A nanobody against a YhcH/YjgK/YiaL family protein

A lysine sat in a loop of the target, within reach of several neighbouring residues of a nanobody's CDR3. It offered a positive charge, a long hydrocarbon stem and a backbone open to hydrogen bonding. The target was a YhcH/YjgK/YiaL family protein from Eubacteriales, and the rest of the site mixed loops with strands bearing hydrophobic and charged side chains. Every structure and outcome we will follow was computed, and none was measured in an experiment.

The target sequence was: MIYDKRAELARYFGLSPNLDAAIRFLQTTDLTALPMGRTEIPGGDIYYNHFTYTTALISQSSLFEAHERYLDLHIVLSGCEQVALAPVESLDEAEVRADEDSTMYLGTPEYSVTLDQNRFLLVFPGEGHLPKLSDSVPMNIDKLVLKIPC

The starting nanobody was: EVQLVESGGGVVQPGGSLRLSCAASGFTYKFDSMYWYRQAAGIERELIASINFRGKADYADSVKGRFTISRDNSENTMYLQMNSLRAEDTGLYYCVKVVRWKDDLGDFGIADHWGQGTLVTVSS

A model of the two together, with the target as the first chain:
Amino acid sequence: MIYDKRAELARYFGLSPNLDAAIRFLQTTDLTALPMGRTEIPGGDIYYNHFTYTTALISQSSLFEAHERYLDLHIVLSGCEQVALAPVESLDEAEVRADEDSTMYLGTPEYSVTLDQNRFLLVFPGEGHLPKLSDSVPMNIDKLVLKIPC
Amino acid sequence: EVQLVESGGGVVQPGGSLRLSCAASGFTYKFDSMYWYRQAAGIERELIASINFRGKADYADSVKGRFTISRDNSENTMYLQMNSLRAEDTGLYYCVKVVRWKDDLGDFGIADHWGQGTLVTVSS
């Protein structure tokens, strides 16, 4: 996975054509005007989910998600959350939802990162992630997740 | 609405035992986990025990071998058996339930629910 400053997103051009298209979309689009829900990004099989939620407290024993067909590019538009992370090899498989490109895993985080407007998180296939957490008080989050075919 | 009610707290001498209960009411999600936290005088909460939806338990080092978490799904109740209590076990003990569900967009929601706490005092 890649966790870096939002301002450095262009550093990651050249990894794949689909990621390049996602980066260009983020550089050239007024993100404050994006509709809620799922929207296709022009010029590819890329789409985003735009949604809001309230964070929950971090727990030691957690249910993680991982994907196989898509990269997840997490972009926070407002708020601040914790994302718990673990390799799926350190986790116990709980449920497979192949039609939704989602496998759920039980375990404990290896580490966590803070995700806000100044950072992004790019999640690769086979990487266990659990977003939507806070460490002290619930936070309201406005977020994009770009789904980028591998 | 999920509600959690702790009971069984009280005053006990060092070396004594208490059994805490957490009765949960409201709807049940597929992927729940339940927890005991404690908070001593101050602002830090400590996770002391957990039990996941498959019944697997885990403990903080400070309570291992002295405390036992269990759950009775037929009564929708979680327990904490506390043995060999020490002065440093004094605090407000919270029951917590963490649930996950799949929303209409295919995204997983998460929420935590907290009880009001039950006070445990270990003093001579």

That lysine was the target's Lys132. In the starting model, the binder's Asp107 formed a salt bridge with it, Phe108 made a backbone hydrogen bond to it, and Ile110 rested against it. Elsewhere, CDR1 met the target's Ser59, Ser61, Leu63 and Glu95, while CDR2 covered Ala94 and Leu106. Each mutant was built on, and compared with, the best design so far, which I will call the template.

We begin in CDR3 with G109S, at a glycine that only grazed the target's Lys132. The mutant was predicted to bind more tightly and became the template. Ser109 hydrogen-bonded to the lysine, and the binder's Leu105 settled against the target's Gly37. The added bond may have helped, as may the loss of glycine's flexibility.

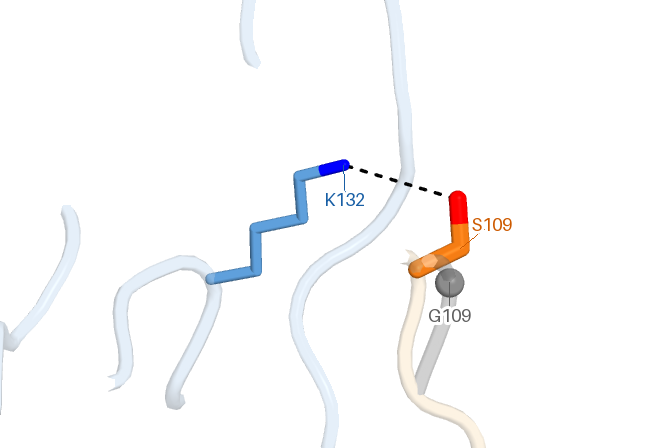
G109S beside the target's Lys132, with the old residue in gray, the new one in orange and the target in blue. The close-ups each come from a single predicted structure, whose polar contacts are dashed; some don't hold up in repeat predictions, and the text doesn't count them.

Next door, F108I replaced a ring that lay against the target's Glu65 and Met104. This change was predicted to be strongly deleterious. No reliable pose emerged, so we cannot say what isoleucine touched, but a shorter, branched side chain was apparently a poor substitute for a flat ring.

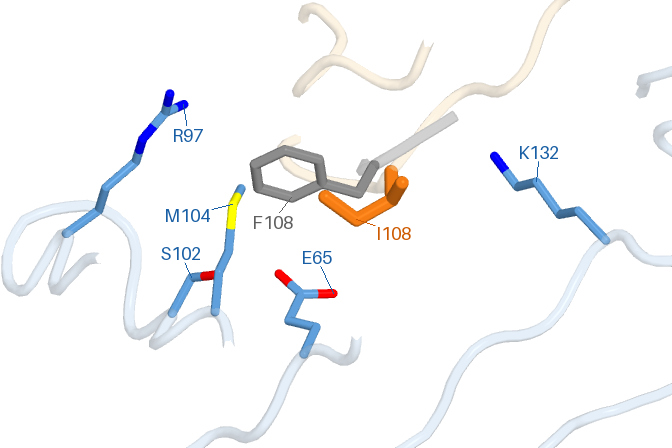
F108I, shown with the target's Glu65, Arg97, Ser102, Met104 and Lys132.

F108E exchanged the same ring for a carboxylate. Predicted binding was far weaker, and again the binder could not be placed with confidence. Glutamate might have been repelled by the target's Glu65, although loss of the aromatic surface would account for both mutants. Phe108 stayed.

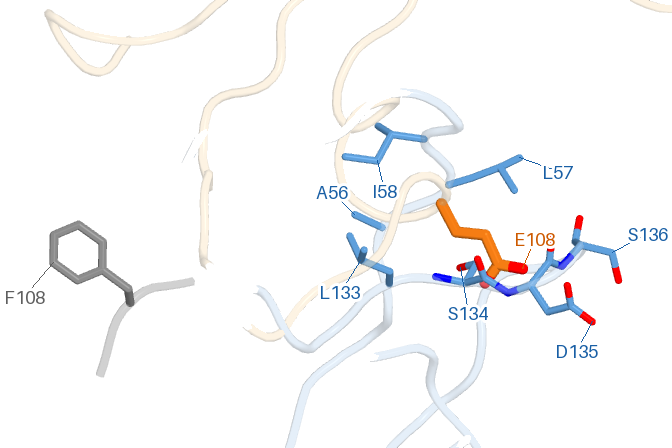
F108E laid onto the template's pose, with target residues including Ala56, Leu57, Ile58 and Leu133.

Near the end of CDR3, D112P altered an aspartate that touched the target's Ala56, Leu57 and Ile58 and hydrogen-bonded to the backbone of Leu57. The mutant was predicted to bind much more weakly and was set aside. There was no trustworthy pose to inspect. Proline restricts the backbone and lacks an amide hydrogen, so it may have distorted this stretch of the loop.

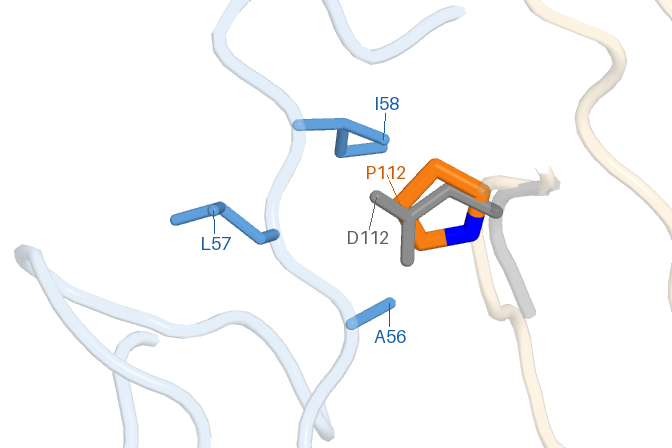
D112P laid onto the template's pose, beside the target's Ala56, Leu57 and Ile58.

D107E lengthened the CDR3 aspartate that leaned on the target's Phe51 and paired with Lys132. The change was predicted to be beneficial, and it was carried forward. Glu107 kept the Phe51 contact, gave up that salt bridge, and lay against the target's Asn49, forming a hydrogen bond with it. The extra methylene probably let the acid reach further across the strands.

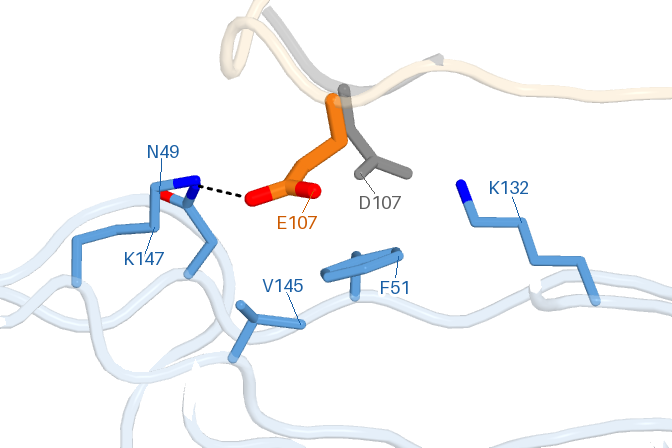
D107E among the target's Asn49, Phe51, Lys132, Val145 and Lys147.

Earlier in CDR3, R100F replaced an arginine that rested on the target's Leu63 and hydrogen-bonded to its backbone. Tighter binding was predicted, making this mutant the new template. Phe100 contacted both Leu63 and Leu130, and its neighbours gained contacts too: the binder's Lys102, Glu107 and Phe108 met the target's Met104, Val145 and Phe64, respectively. Covering two leucines with a nonpolar ring seems to have been worth more than the hydrogen bond.

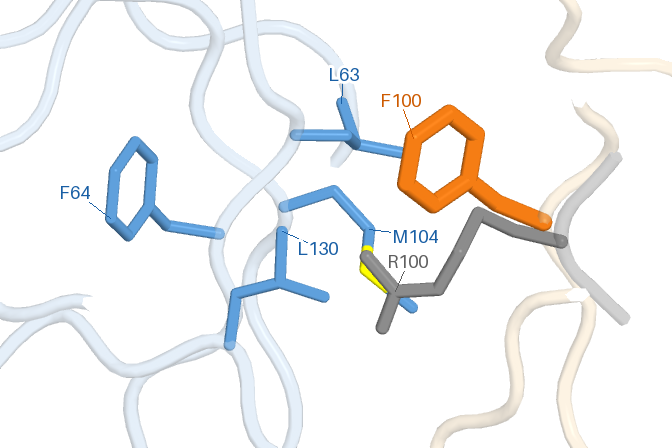
R100F with the target's Leu63, Phe64, Met104 and Leu130.

F100A then cut the ring spanning those leucines back to a methyl group. This mutant was predicted to bind more weakly. Alanine scarcely reached the target's Leu63, and the contacts newly gained by the binder's Lys102 and Phe108 disappeared. The ring, which was retained, may therefore have helped to seat the surrounding loop.

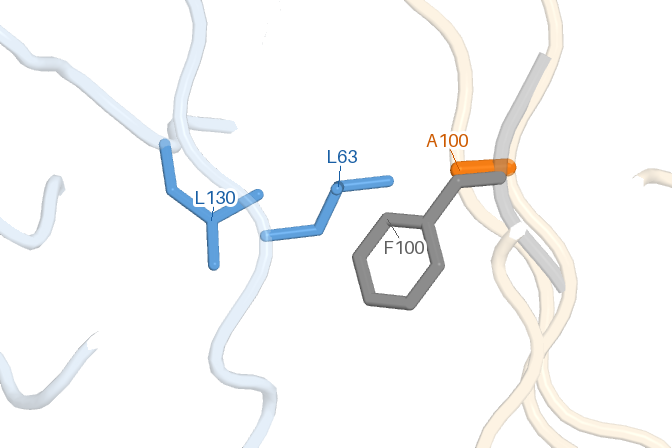
F100A facing the target's Leu63 and Leu130.

With D112V we return to the binder's Asp112, which in this template touched only the target's Ala56. The change was predicted to be deleterious and was dropped. Valine lay against the target's Ile58, and new hydrogen bonds formed elsewhere, but several contacts were lost, including that of the framework's Trp114 with the target's Leu57. Like proline, valine may have altered how the base of CDR3 sat.

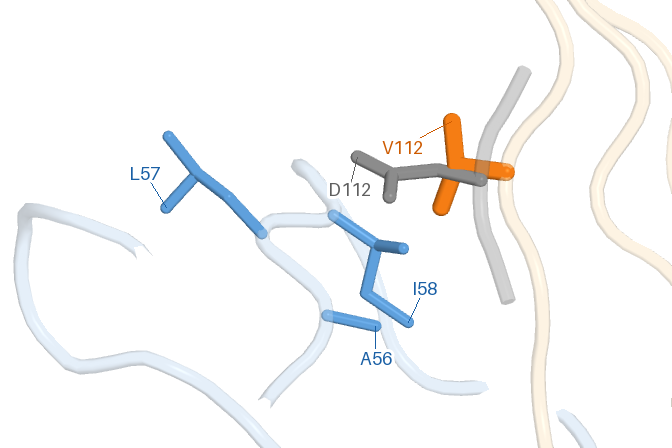
D112V alongside the target's Ala56, Leu57 and Ile58.

F100L put an aliphatic side chain where the ring covered the target's Leu63 and Leu130. The prediction was for weaker binding, so Phe100 remained. Leucine held on to Leu63 alone, which suggests that being hydrophobic was not enough without the breadth to cover both partners.

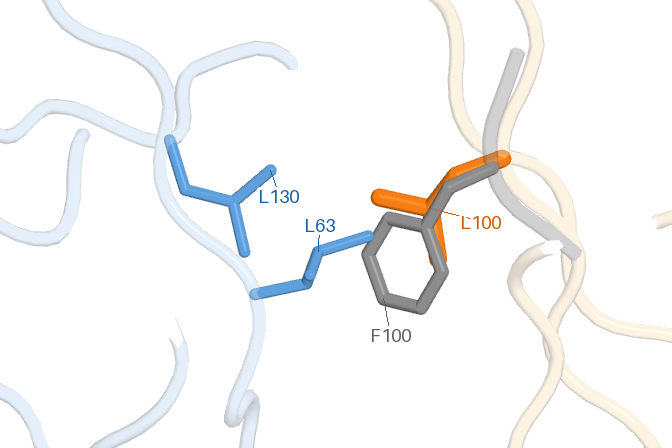
F100L with the target's Leu63 and Leu130.

E107L removed a CDR3 acid that by now touched the target's Asn49, Phe51 and Val145, hydrogen-bonded to Asn49 and formed a salt bridge with Lys147. It was predicted to be deleterious, and the glutamate stayed. Leucine still rested on Asn49 and Phe51 but could make neither polar interaction, and the binder's Leu105 lost its own contacts with those two residues. The carboxylate probably anchored this part of the loop.

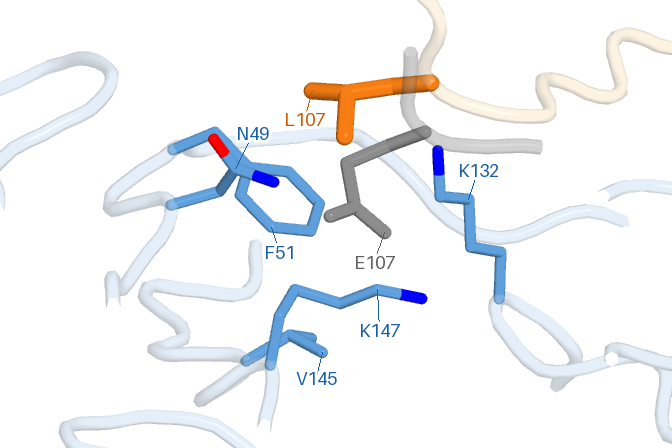
E107L among the target's Asn49, Phe51, Lys132, Val145 and Lys147.

Over in CDR1, K30H changed a lysine that lay against the target's Glu95 in a salt bridge. Its predicted effect was neutral, leaving the template as it was. Histidine hydrogen-bonded to the same glutamate, so one polar partner appeared to serve about as well as the other.

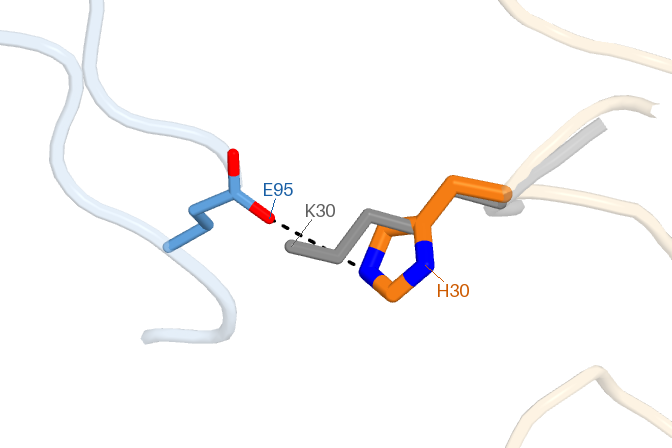
K30H next to the target's Glu95.

Back in CDR3, I110W enlarged a residue that contacted the target's Ala56 and Lys132. The mutant was predicted to bind far more weakly and was not kept. Tryptophan retained both partners and added Leu130 and Leu133. However, the binder's Phe100 lost the target's Leu130, Phe108 lost Phe64, and Asp112 lost Ala56. The bulky indole likely made its contacts at its neighbours' expense.

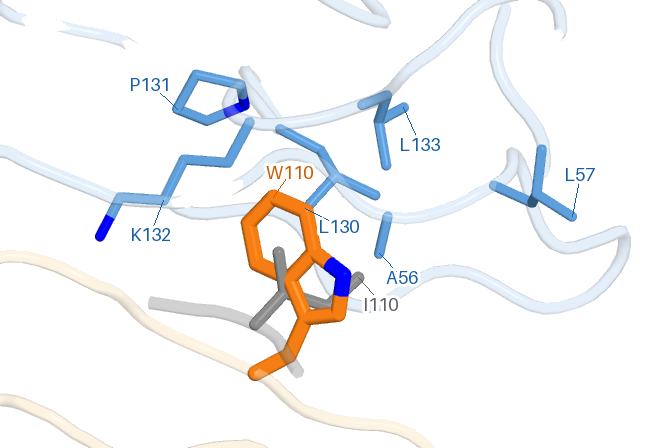
I110W with target residues including Ala56, Leu130, Lys132 and Leu133.

L105S replaced a CDR3 leucine that covered the target's Gly37, Asn49 and Phe51 and made a backbone hydrogen bond to Asn49. Much weaker binding was predicted, and the template stood. Serine only brushed Asn49, while the salt bridge from the binder's Glu107 to the target's Lys147 disappeared. A small polar residue presumably left this surface uncovered. Recall that changing Glu107 had disturbed Leu105, so the two seem to have supported each other.

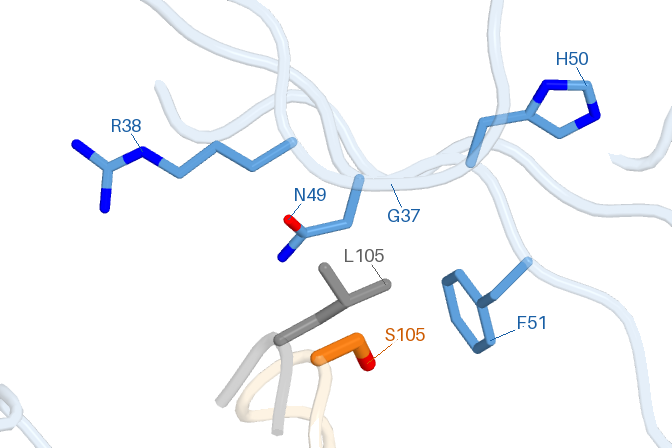
L105S over the target's Gly37, Arg38, Asn49, His50 and Phe51.

F100S brought a hydroxyl to the position where phenylalanine met the target's Leu63 and Leu130. This change was predicted to be deleterious and was left behind. Serine hardly touched Leu63, and the binder's Phe108 lost contact with the target's Phe64 and Glu65. That fitted the view that the leucine patch preferred a broad, nonpolar partner.

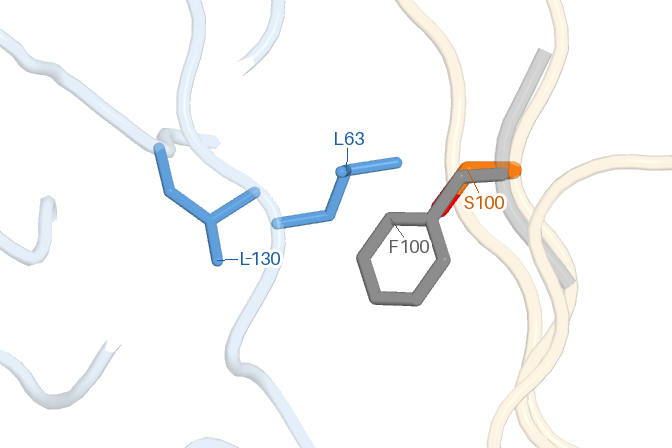
F100S opposite the target's Leu63 and Leu130.

A111S added a hydroxyl to a CDR3 alanine that had only glancing contact with the target's Ala56. The mutant was predicted to bind about as well as the template, which kept its alanine. Serine was just as marginal a contact, so this side chain probably contributed little in either form.

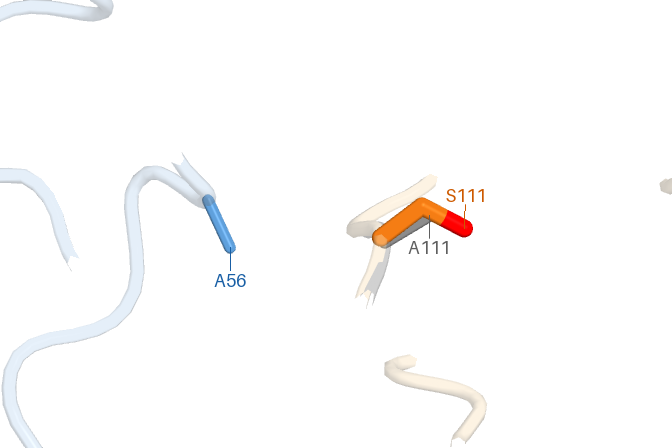
A111S near the target's Ala56.

In CDR2, F53L exchanged a ring that rested on the target's Leu106. The change was predicted to be neutral and was not adopted. Leucine touched the same residue. Here, unlike at binder position 100, an aliphatic side chain apparently sufficed.

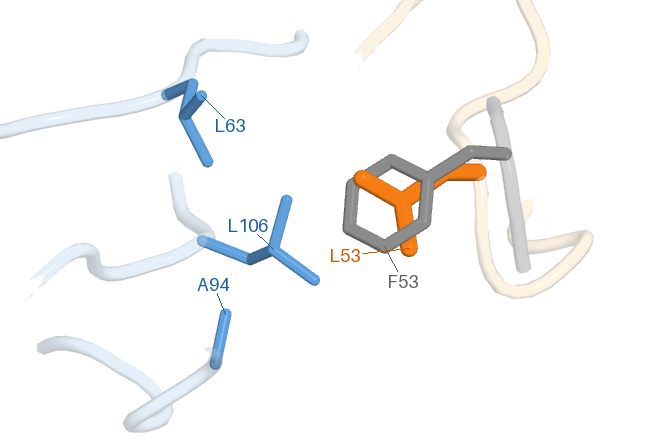
F53L with the target's Leu63, Ala94 and Leu106.

L105F placed a ring where the CDR3 leucine met the target's Gly37, Asn49 and Phe51. This mutant was predicted to bind more weakly, so the leucine stayed. Phenylalanine preserved the backbone hydrogen bond and the contacts with Gly37 and Phe51, but it no longer packed against Asn49, and the binder's Glu107 lost its salt bridge. Taken with the larger penalty for serine, this suggested a need for a hydrophobic residue of leucine's size and shape.

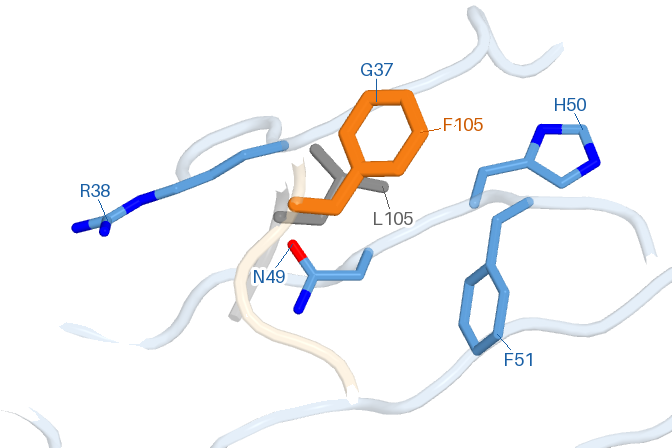
L105F over the target's Gly37, Arg38, Asn49, His50 and Phe51.

The best design overall therefore carried G109S+D107E+R100F, all in CDR3. It was predicted to bind far more tightly than the starting nanobody, although confidence in its modelled interface was only moderate.

Its sequence was: EVQLVESGGGVVQPGGSLRLSCAASGFTYKFDSMYWYRQAAGIERELIASINFRGKADYADSVKGRFTISRDNSENTMYLQMNSLRAEDTGLYYCVKVVFWKDDLGEFSIADHWGQGTLVTVSS

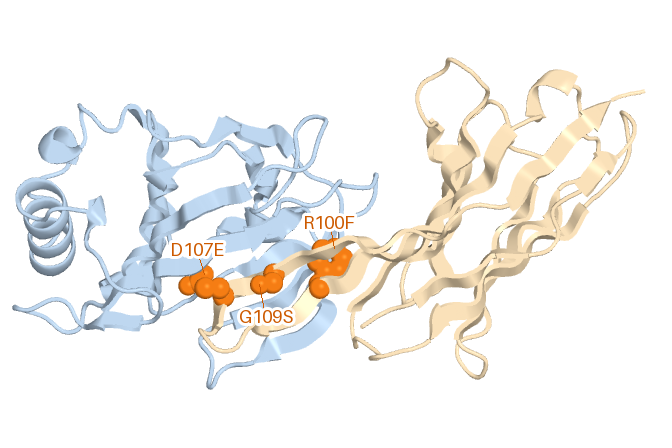
The whole final complex, with the target in pale blue, the binder in pale orange and the side chains that differ from the start as orange spheres.

So what did this target want from a binder? The predictions favored an interface carried by CDR3, with two aromatic rings: Phe100 over the target's Leu63 and Leu130, and Phe108 against those leucines as well as Phe64, Glu65 and Met104. Around the target's Asn49 and Phe51, they favored leucine at binder position 105 and, at 107, a glutamate long enough to reach the target's Lys147. Beside the target's Lys132 and Ala56, they preferred a hydrogen-bonding serine at 109, a moderately sized isoleucine at 110 and an aspartate at 112.

Binder positions 30, 53 and 111 each tolerated the one substitute tried. The changes to avoid, by these predictions, were removing either CDR3 ring, making 105 small and polar or aromatic, trading the acid at 107 for a hydrophobe, crowding 110 with tryptophan, and putting proline or valine at 112. Throughout, the models tended to favor side chains that fitted their own patch while leaving their neighbours' contacts intact.